# Mutating a nanobody against a Sphingomonas stress-induced morphogen

The target was a stress-induced morphogen from Sphingomonas, possibly a single domain of it: MAMTEADITAMIVAAIPDAVVHITDLAGDGDHYAATVTAESFRGQSRIAQQRRVYDALGGRMGGVLHALQLKTGVPTS

The starting nanobody, numbered sequentially along its chain: QVQLQESGGGLVEAGGSLRLSCLGSGLTSRILVYGWFRQAPGKEREFVASIFERYGLINYADSVKGRFTISRDNAKNTVYLQMSSLKPEDTAVYYCAGVTDDATRVWGQGTQVTVSS

Computed backbone of the complex, before any changes:
């Protein structure tokens, strides 16, 4: 069963409560997504550390339930 | 609306065990992911565990791996946190949390866990 955009968003937000998530299904196939995740709690963290937090929220694995995720992270613009 | 109510907190000796429960009521079918957070005095609320039962996805914070187990009983609309090998640093208010299908966060009221040395 393919994960929806709502499912992926809920997993990220469940671990990173201040996250704002924008997701696109790249091929409309439910398997390949692009996500932009911003959170104030990312402030002062390297991009690698920010991305690790998001991947950890998704169970630390991209195989099985979610095949590919193109990921951008950052802090909210103000 | 969706409401979450924790129970099962209390005083326990180091090395002991305790099971927390989180009863959901209202529109619980909208909750996709359940979780537990905790907050010690003077610290920020920190992630403990989460469960997305539909996909069999369970996550734990590194500090609790191997000691805590999250589970869900769908028939009872209840999420559990089984805590074992408890340490004084596990002392905190524990909050049940849910994330709905529109990414709305729902929090319980919190239950105090105190681990004596």
């Amino acid at each position: 069963m393919a994960m929806t955009e709502a499912d992926i968003t809920a997993m990220i937000v469940a671990a990173i409560p201040d996250a704002v998530v924008h997701i696109t299904d790249l091929a409309g196939d439910g398997d390949h997504y692009a996500a932009t995740v911003t959170a104030e709690s990312f402030r002062g963290q390297s991009r690698i550390a920010q991305q690790r937090r998001v991947y950890d929220a998704l169970g630390g694995r991209m195989g099985g339930v979610l095949h590919a995720l193109q990921l951008k992270t950052g802090v909210p613009t103000s | 609306q969706v409401q979450l109510q924790e129970s099962g907190g209390g005083l326990v000796e180091a090395g002991g065990s305790l099971r927390l429960s989180c009863l959901g009521s209202g529109l619980t079918s909208r909750i996709l992911v359940y979780g537990w957070f905790r907050q010690a005095p003077g610290k920020e609320r920190e992630f403990v565990a989460s469960i997305f039962e539909r996909y069999g996805l369970i996550n734990y914070a590194d500090s609790v791996k191997g000691r805590f187990t999250i589970s869900r009983d769908n028939a009872k609309n209840t999420v559990y946190l089984q805590m074992s090998s408890l340490k004084p640093e596990d002392t905190a208010v524990y909050y049940c949390a849910g994330v709905t299908d529109d990414a709305t966060r729902v929090w319980g009221q919190g239950t105090q866990v105190t681990v004596s040395s």

All structures and outcomes here were computed, so statements about binding reflect predicted interface quality and were never tested experimentally.

1. The binder mutations Y55E in CDR2 and V99F in CDR3 were predicted to be strongly deleterious. In the starting design, Y55 lay against target M3 and D7 and hydrogen-bonded to D7 and the A2 backbone, while V99 sat on target helix residues A10, V13 and A14. The mutant could not be placed reliably, leaving no new contacts to interpret.

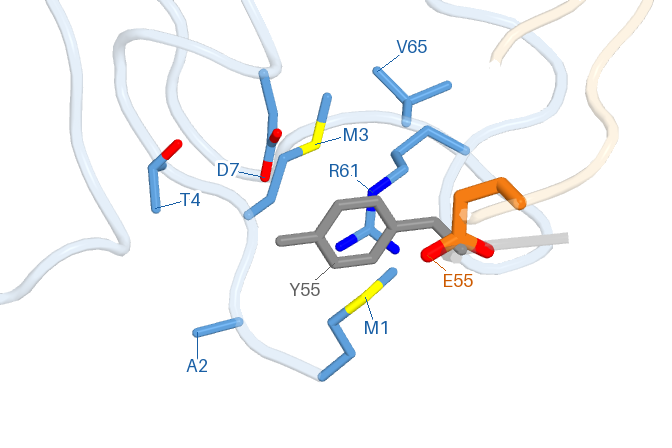
Y55E near target A2, M3 and D7, with the old side chain gray, the new one orange and target residues blue. Only one of the repeated predictions is pictured each time, with dashes for its possible hydrogen bonds; only those that persist from model to model count as bonds in the text.

2. Pairing F52W with Y55S, both in CDR2, was expected to reduce affinity sharply. Binder F52 had rested on target M3, D7 and M11, and no dependable binding mode emerged after the change. Tryptophan may have crowded that spot, or serine may have been too small to cover target M3.

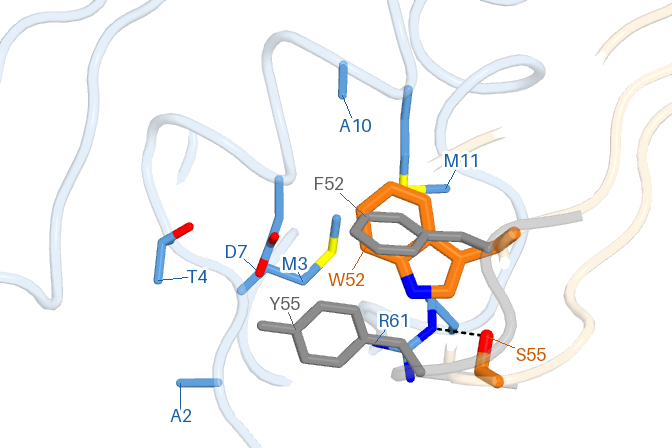
Y55S and F52W with target A2, M3, D7 and M11.

3. R54W in CDR2 with V99L was predicted to be very harmful relative to the start. Binder R54 had touched target M1, but the mutant's position was uncertain. One possibility was that even leucine took more room than the target helix left at binder position 99, although the tryptophan could equally have been responsible.

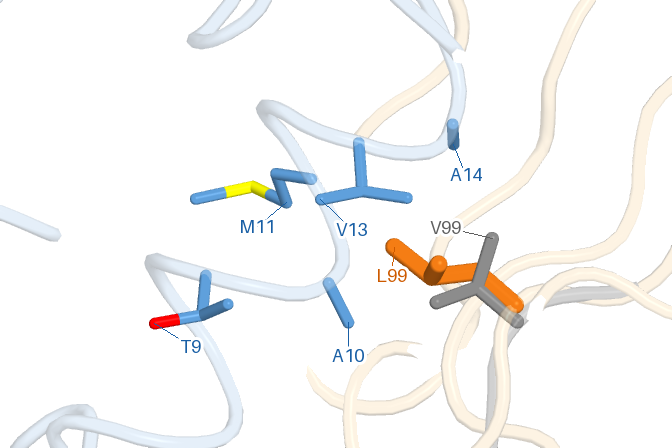
V99L laid onto the earlier design's pose, beside target A10, V13 and A14.

4. F52H, together with T100I in CDR3, was predicted to be deleterious. Histidine kept contact with target D7 and M11 and added a hydrogen bond to D7, but lost M3. Binder T100 had only grazed target A10, and isoleucine found no lasting partner. The hydrogen bond may not have compensated for putting a more polar ring beside the target's methionines.

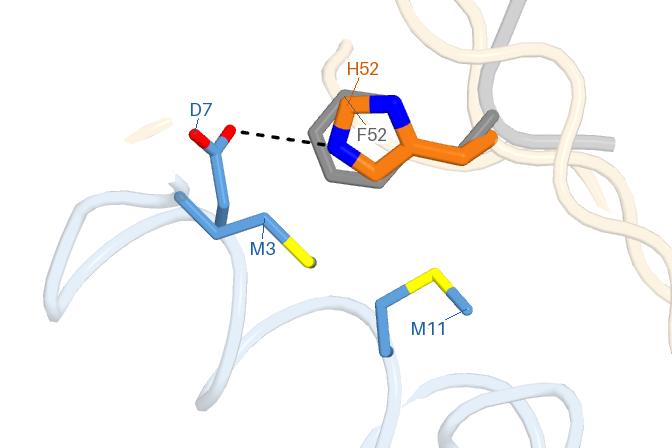
F52H with target M3, D7 and M11.

5. The combination of Y55R and V99F was expected to reduce affinity greatly, so the starting design remained the running best. No convincing complex formed. V99F had now fared badly alongside either charge at binder position 55, which was consistent with crowding at the target helix, a dislike of charge near target M3, or both.

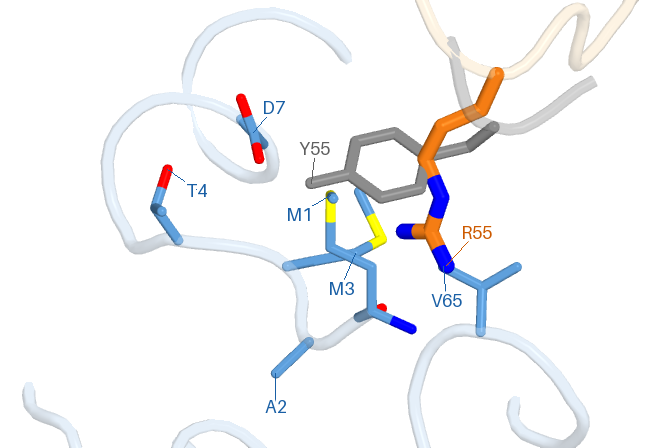
Y55R laid onto the earlier design's pose, near target A2, M3 and D7.

6. N59I in CDR2 and R105L in CDR3 were predicted to be beneficial, and both entered the running best. Binder N59 had hydrogen-bonded to the backbone of target A57, whereas isoleucine nestled against M11, A57, L58 and G59. Leucine gave up arginine's hydrogen bonds to the target backbone at P17 and A19 but stayed on V13 and P17. Framework residue F37 also reached target A15. Nonpolar contact apparently outweighed the lost bonds, though neither mutation was tested alone.

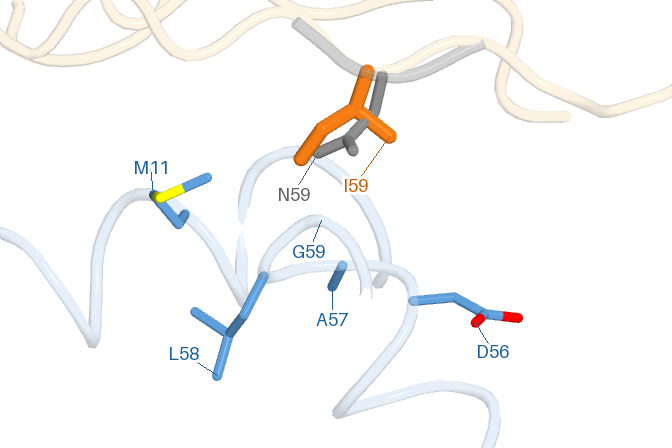
N59I with target M11, A57, L58 and G59.

7. F52L on its own was expected to enhance affinity and was carried forward. Leucine met the same target residues as phenylalanine: M3, D7 and M11. Around it, binder R54 gained a salt bridge to target D7, while Y55 let go of D7 and I59 lost target G59. The smaller side chain may have let CDR2 settle into a better charge pairing.

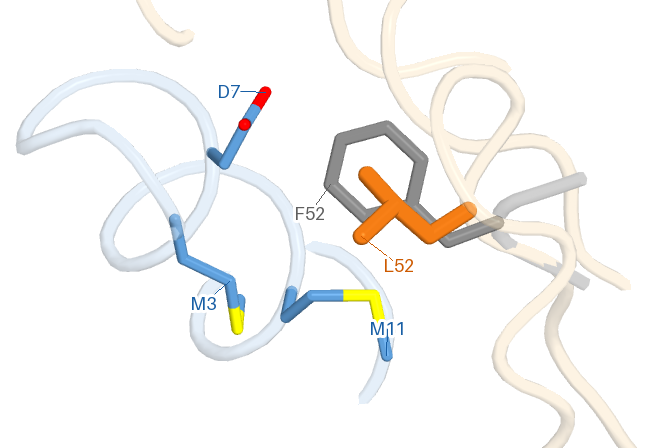
F52L beside target M3, D7 and M11.

8. S50K, a single CDR2 mutation, was predicted to be harmful. Serine had only brushed target M11 and A14. Lysine pressed against those residues and A57, and hydrogen-bonded to the M11 and A57 backbones. These added contacts did not explain the result, but the cost of burying a charge without an acidic partner might have.

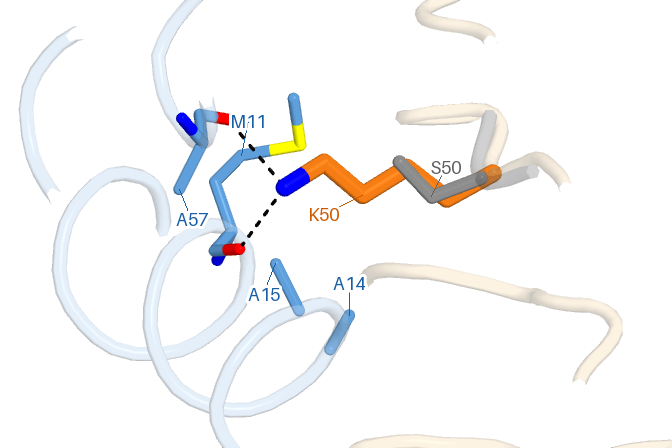
S50K with target M11, A14, A15 and A57.

9. A design carrying V33M in CDR1 and I59Q was predicted to be severely deleterious. Binder V33 had sat on target A10, M11 and A14, and I59 on target M11 and A57. With no trustworthy model of the new complex, the cause stayed open: methionine may have been too long, or glutamine too polar.

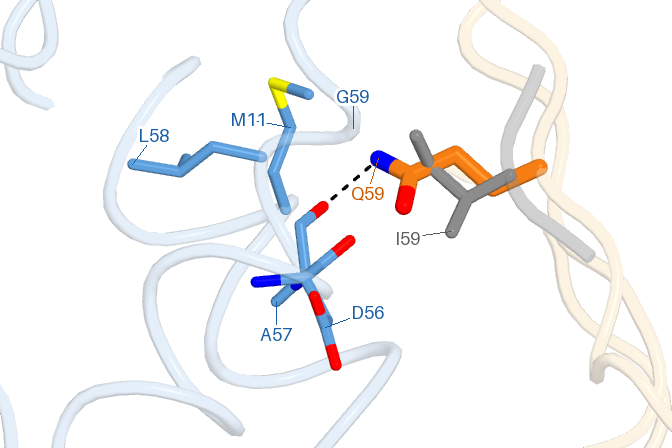
I59Q near target M11, A57, L58 and G59.

10. The neighbouring CDR3 mutations T100K and D101E were predicted to be neutral and were not kept. Lysine lost threonine's faint contact with target A10, and glutamate skimmed target A6 just as aspartate had. Both positions seemed too peripheral for these changes to matter.

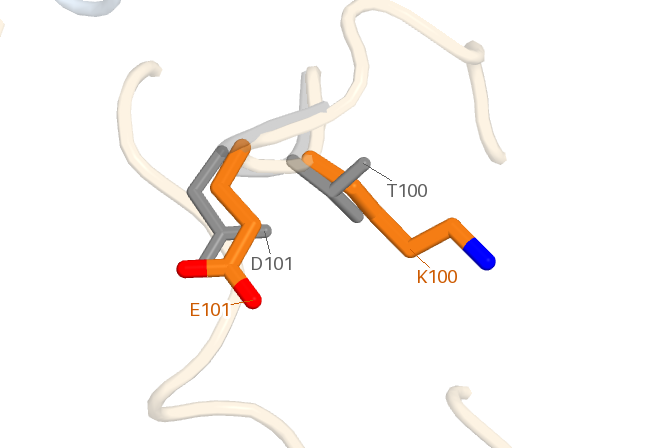
D101E and T100K, with no target residue close enough to be drawn.

11. L57F in CDR2 was expected to leave affinity about the same, and the running best retained leucine. Phenylalanine preserved the contact with target M11 and extended to G59, G64 and V65. Touching more of the target brought no evident gain, perhaps because the added contacts were shallow.

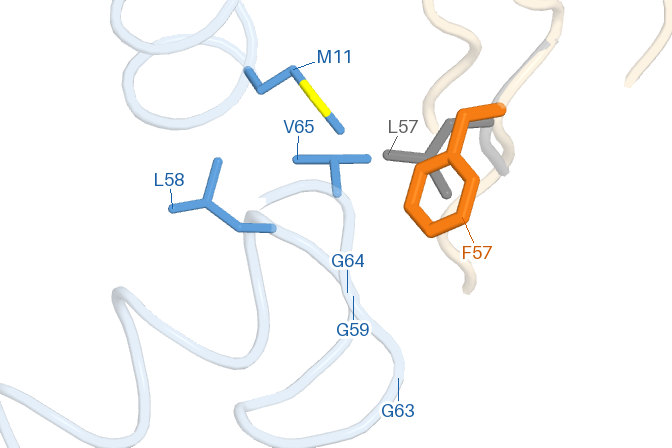
L57F with target M11, G59, G64 and V65.

12. Y55D with the reversion I59N was predicted to be very harmful. Binder Y55 had covered target M1, A2 and M3 and hydrogen-bonded to the A2 backbone, and aspartate exchanged all of this for a salt bridge with target R61. Asparagine bonded to the target backbone at A57 and G59 but lost M11. Both mutations traded methionine contact for polar interactions, apparently a poor bargain on this surface.

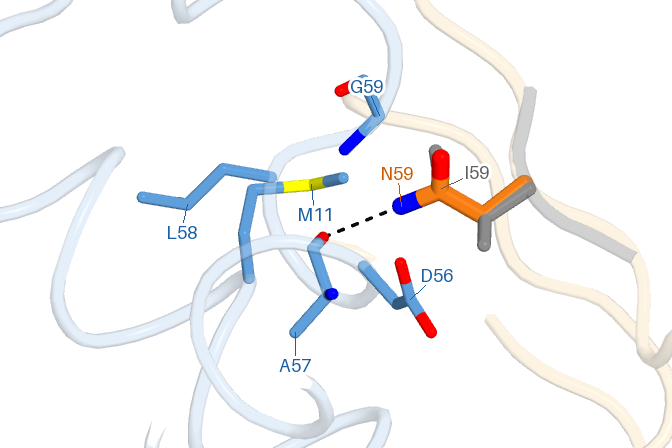
I59N beside target M11, A57 and G59.

13. Y55L, combined with A103F in CDR3, was predicted to be helpful, and this design became the running best. Leucine lost the hydrogen bond to target A2 but stayed against M1 and M3. Alanine had scarcely reached target T9 and V13, whereas phenylalanine lay across A6, T9 and A10. Elsewhere, binder L57 gained target M3 and binder L32 lost target A6. The benefit could have come from fuller coverage of the helix, a better fit among the methionines, or both.

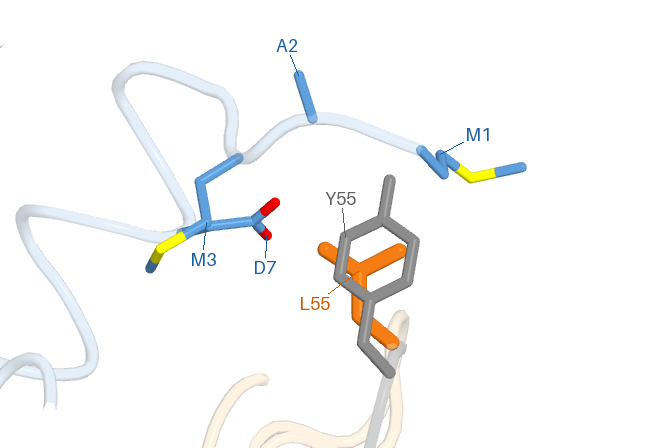
Y55L with target M1, A2, M3 and D7.

14. Together, L55D and F103Y were expected to reduce affinity. Aspartate kept target M1 and formed a salt bridge with R61, but lost M3. Tyrosine covered target A6, T9 and A10 as phenylalanine had. That made the aspartate the likelier cause, although a cost from tyrosine's hydroxyl could not be excluded.

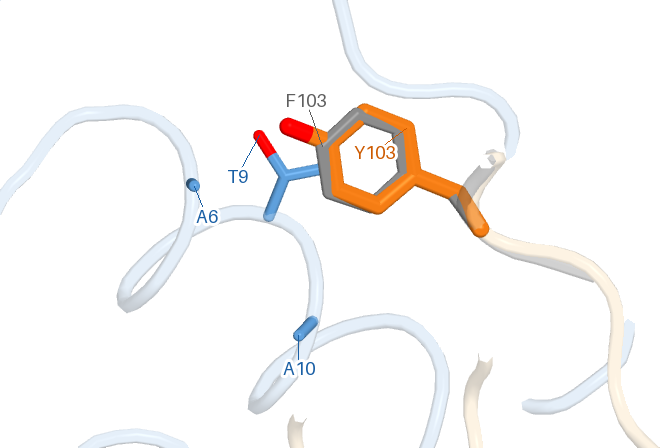
F103Y against target A6, T9 and A10.

15. Pairing L55D with L105K was predicted to be strongly deleterious. Aspartate again swapped target M3 for R61. Lysine remained on target V13 and P17 and hydrogen-bonded to the P17 backbone, while framework residue F47 lost target A14. The drop exceeded that of the previous design, which shared L55D, suggesting that a charge suited this nonpolar patch less well than leucine did.

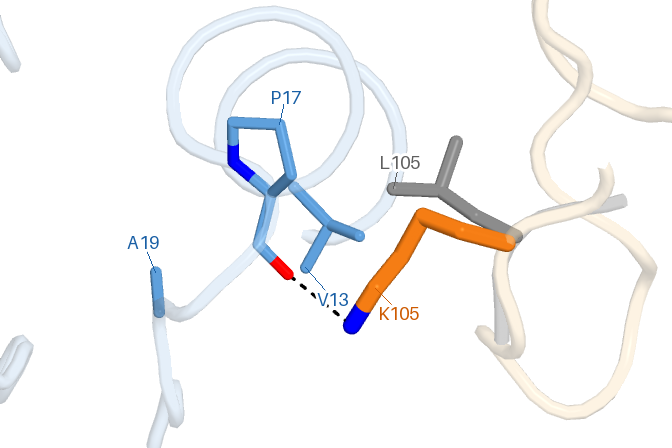
L105K with target V13, P17 and A19.

16. L52W and V99M were expected to reduce affinity substantially. Binder L52 had fitted against target D7 and M11, and V99 against target A10, V13 and A14. The mutant had no well-defined placement, like every earlier design with tryptophan at 52 or a larger residue at 99. Crowding was plausible, but neither change was ever isolated.

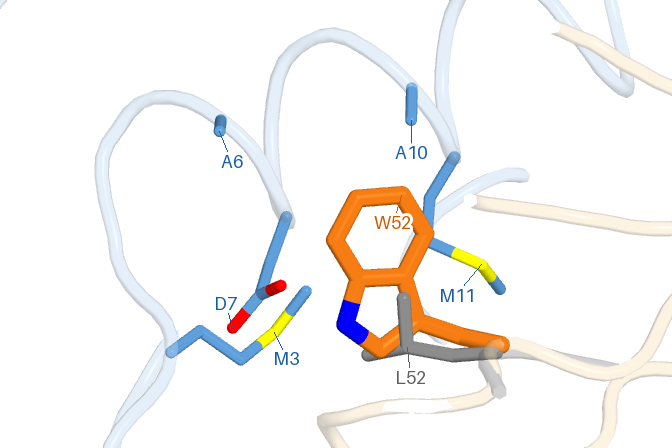
L52W laid onto the earlier design's pose, near target M3, D7 and M11.

The best design overall was design 13, which carried F52L, Y55L, N59I, A103F and R105L. Its interface was modelled with confidence, and together the mutations were expected to enhance affinity greatly over the start.

Its sequence was: QVQLQESGGGLVEAGGSLRLSCLGSGLTSRILVYGWFRQAPGKEREFVASILERLGLIIYADSVKGRFTISRDNAKNTVYLQMSSLKPEDTAVYYCAGVTDDFTLVWGQGTQVTVSS

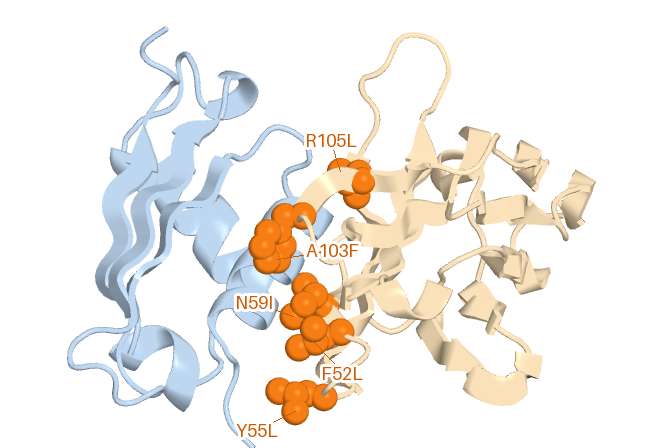
The final complex, with the target pale blue, the binder pale orange and side chains that differ from the start as orange spheres.

Against this target, the predictions favored a largely nonpolar binding face. In CDR2, leucines at 52, 55 and 57 and isoleucine at 59 covered a patch built around target M1, M3 and M11. Binder R54 supplied the polar anchor, with a salt bridge to target D7 and a hydrogen bond to the A2 backbone. The target helix took compact valines at binder positions 33 and 99, flanked by L32 and an aromatic F103. Binder L105 and the framework aromatics F37, F47 and W107 covered the stretch from target V13 to P17.

The predictions disfavored lysine at binder position 50. On the weaker evidence of paired mutations, they also argued against tryptophan or histidine at 52, larger residues at 33 and 99, and charged or strongly polar residues at 55, 59 and 105. Close nonpolar fit generally fared better than added hydrogen bonds or salt bridges, especially when those came at the cost of contact with the target's methionines.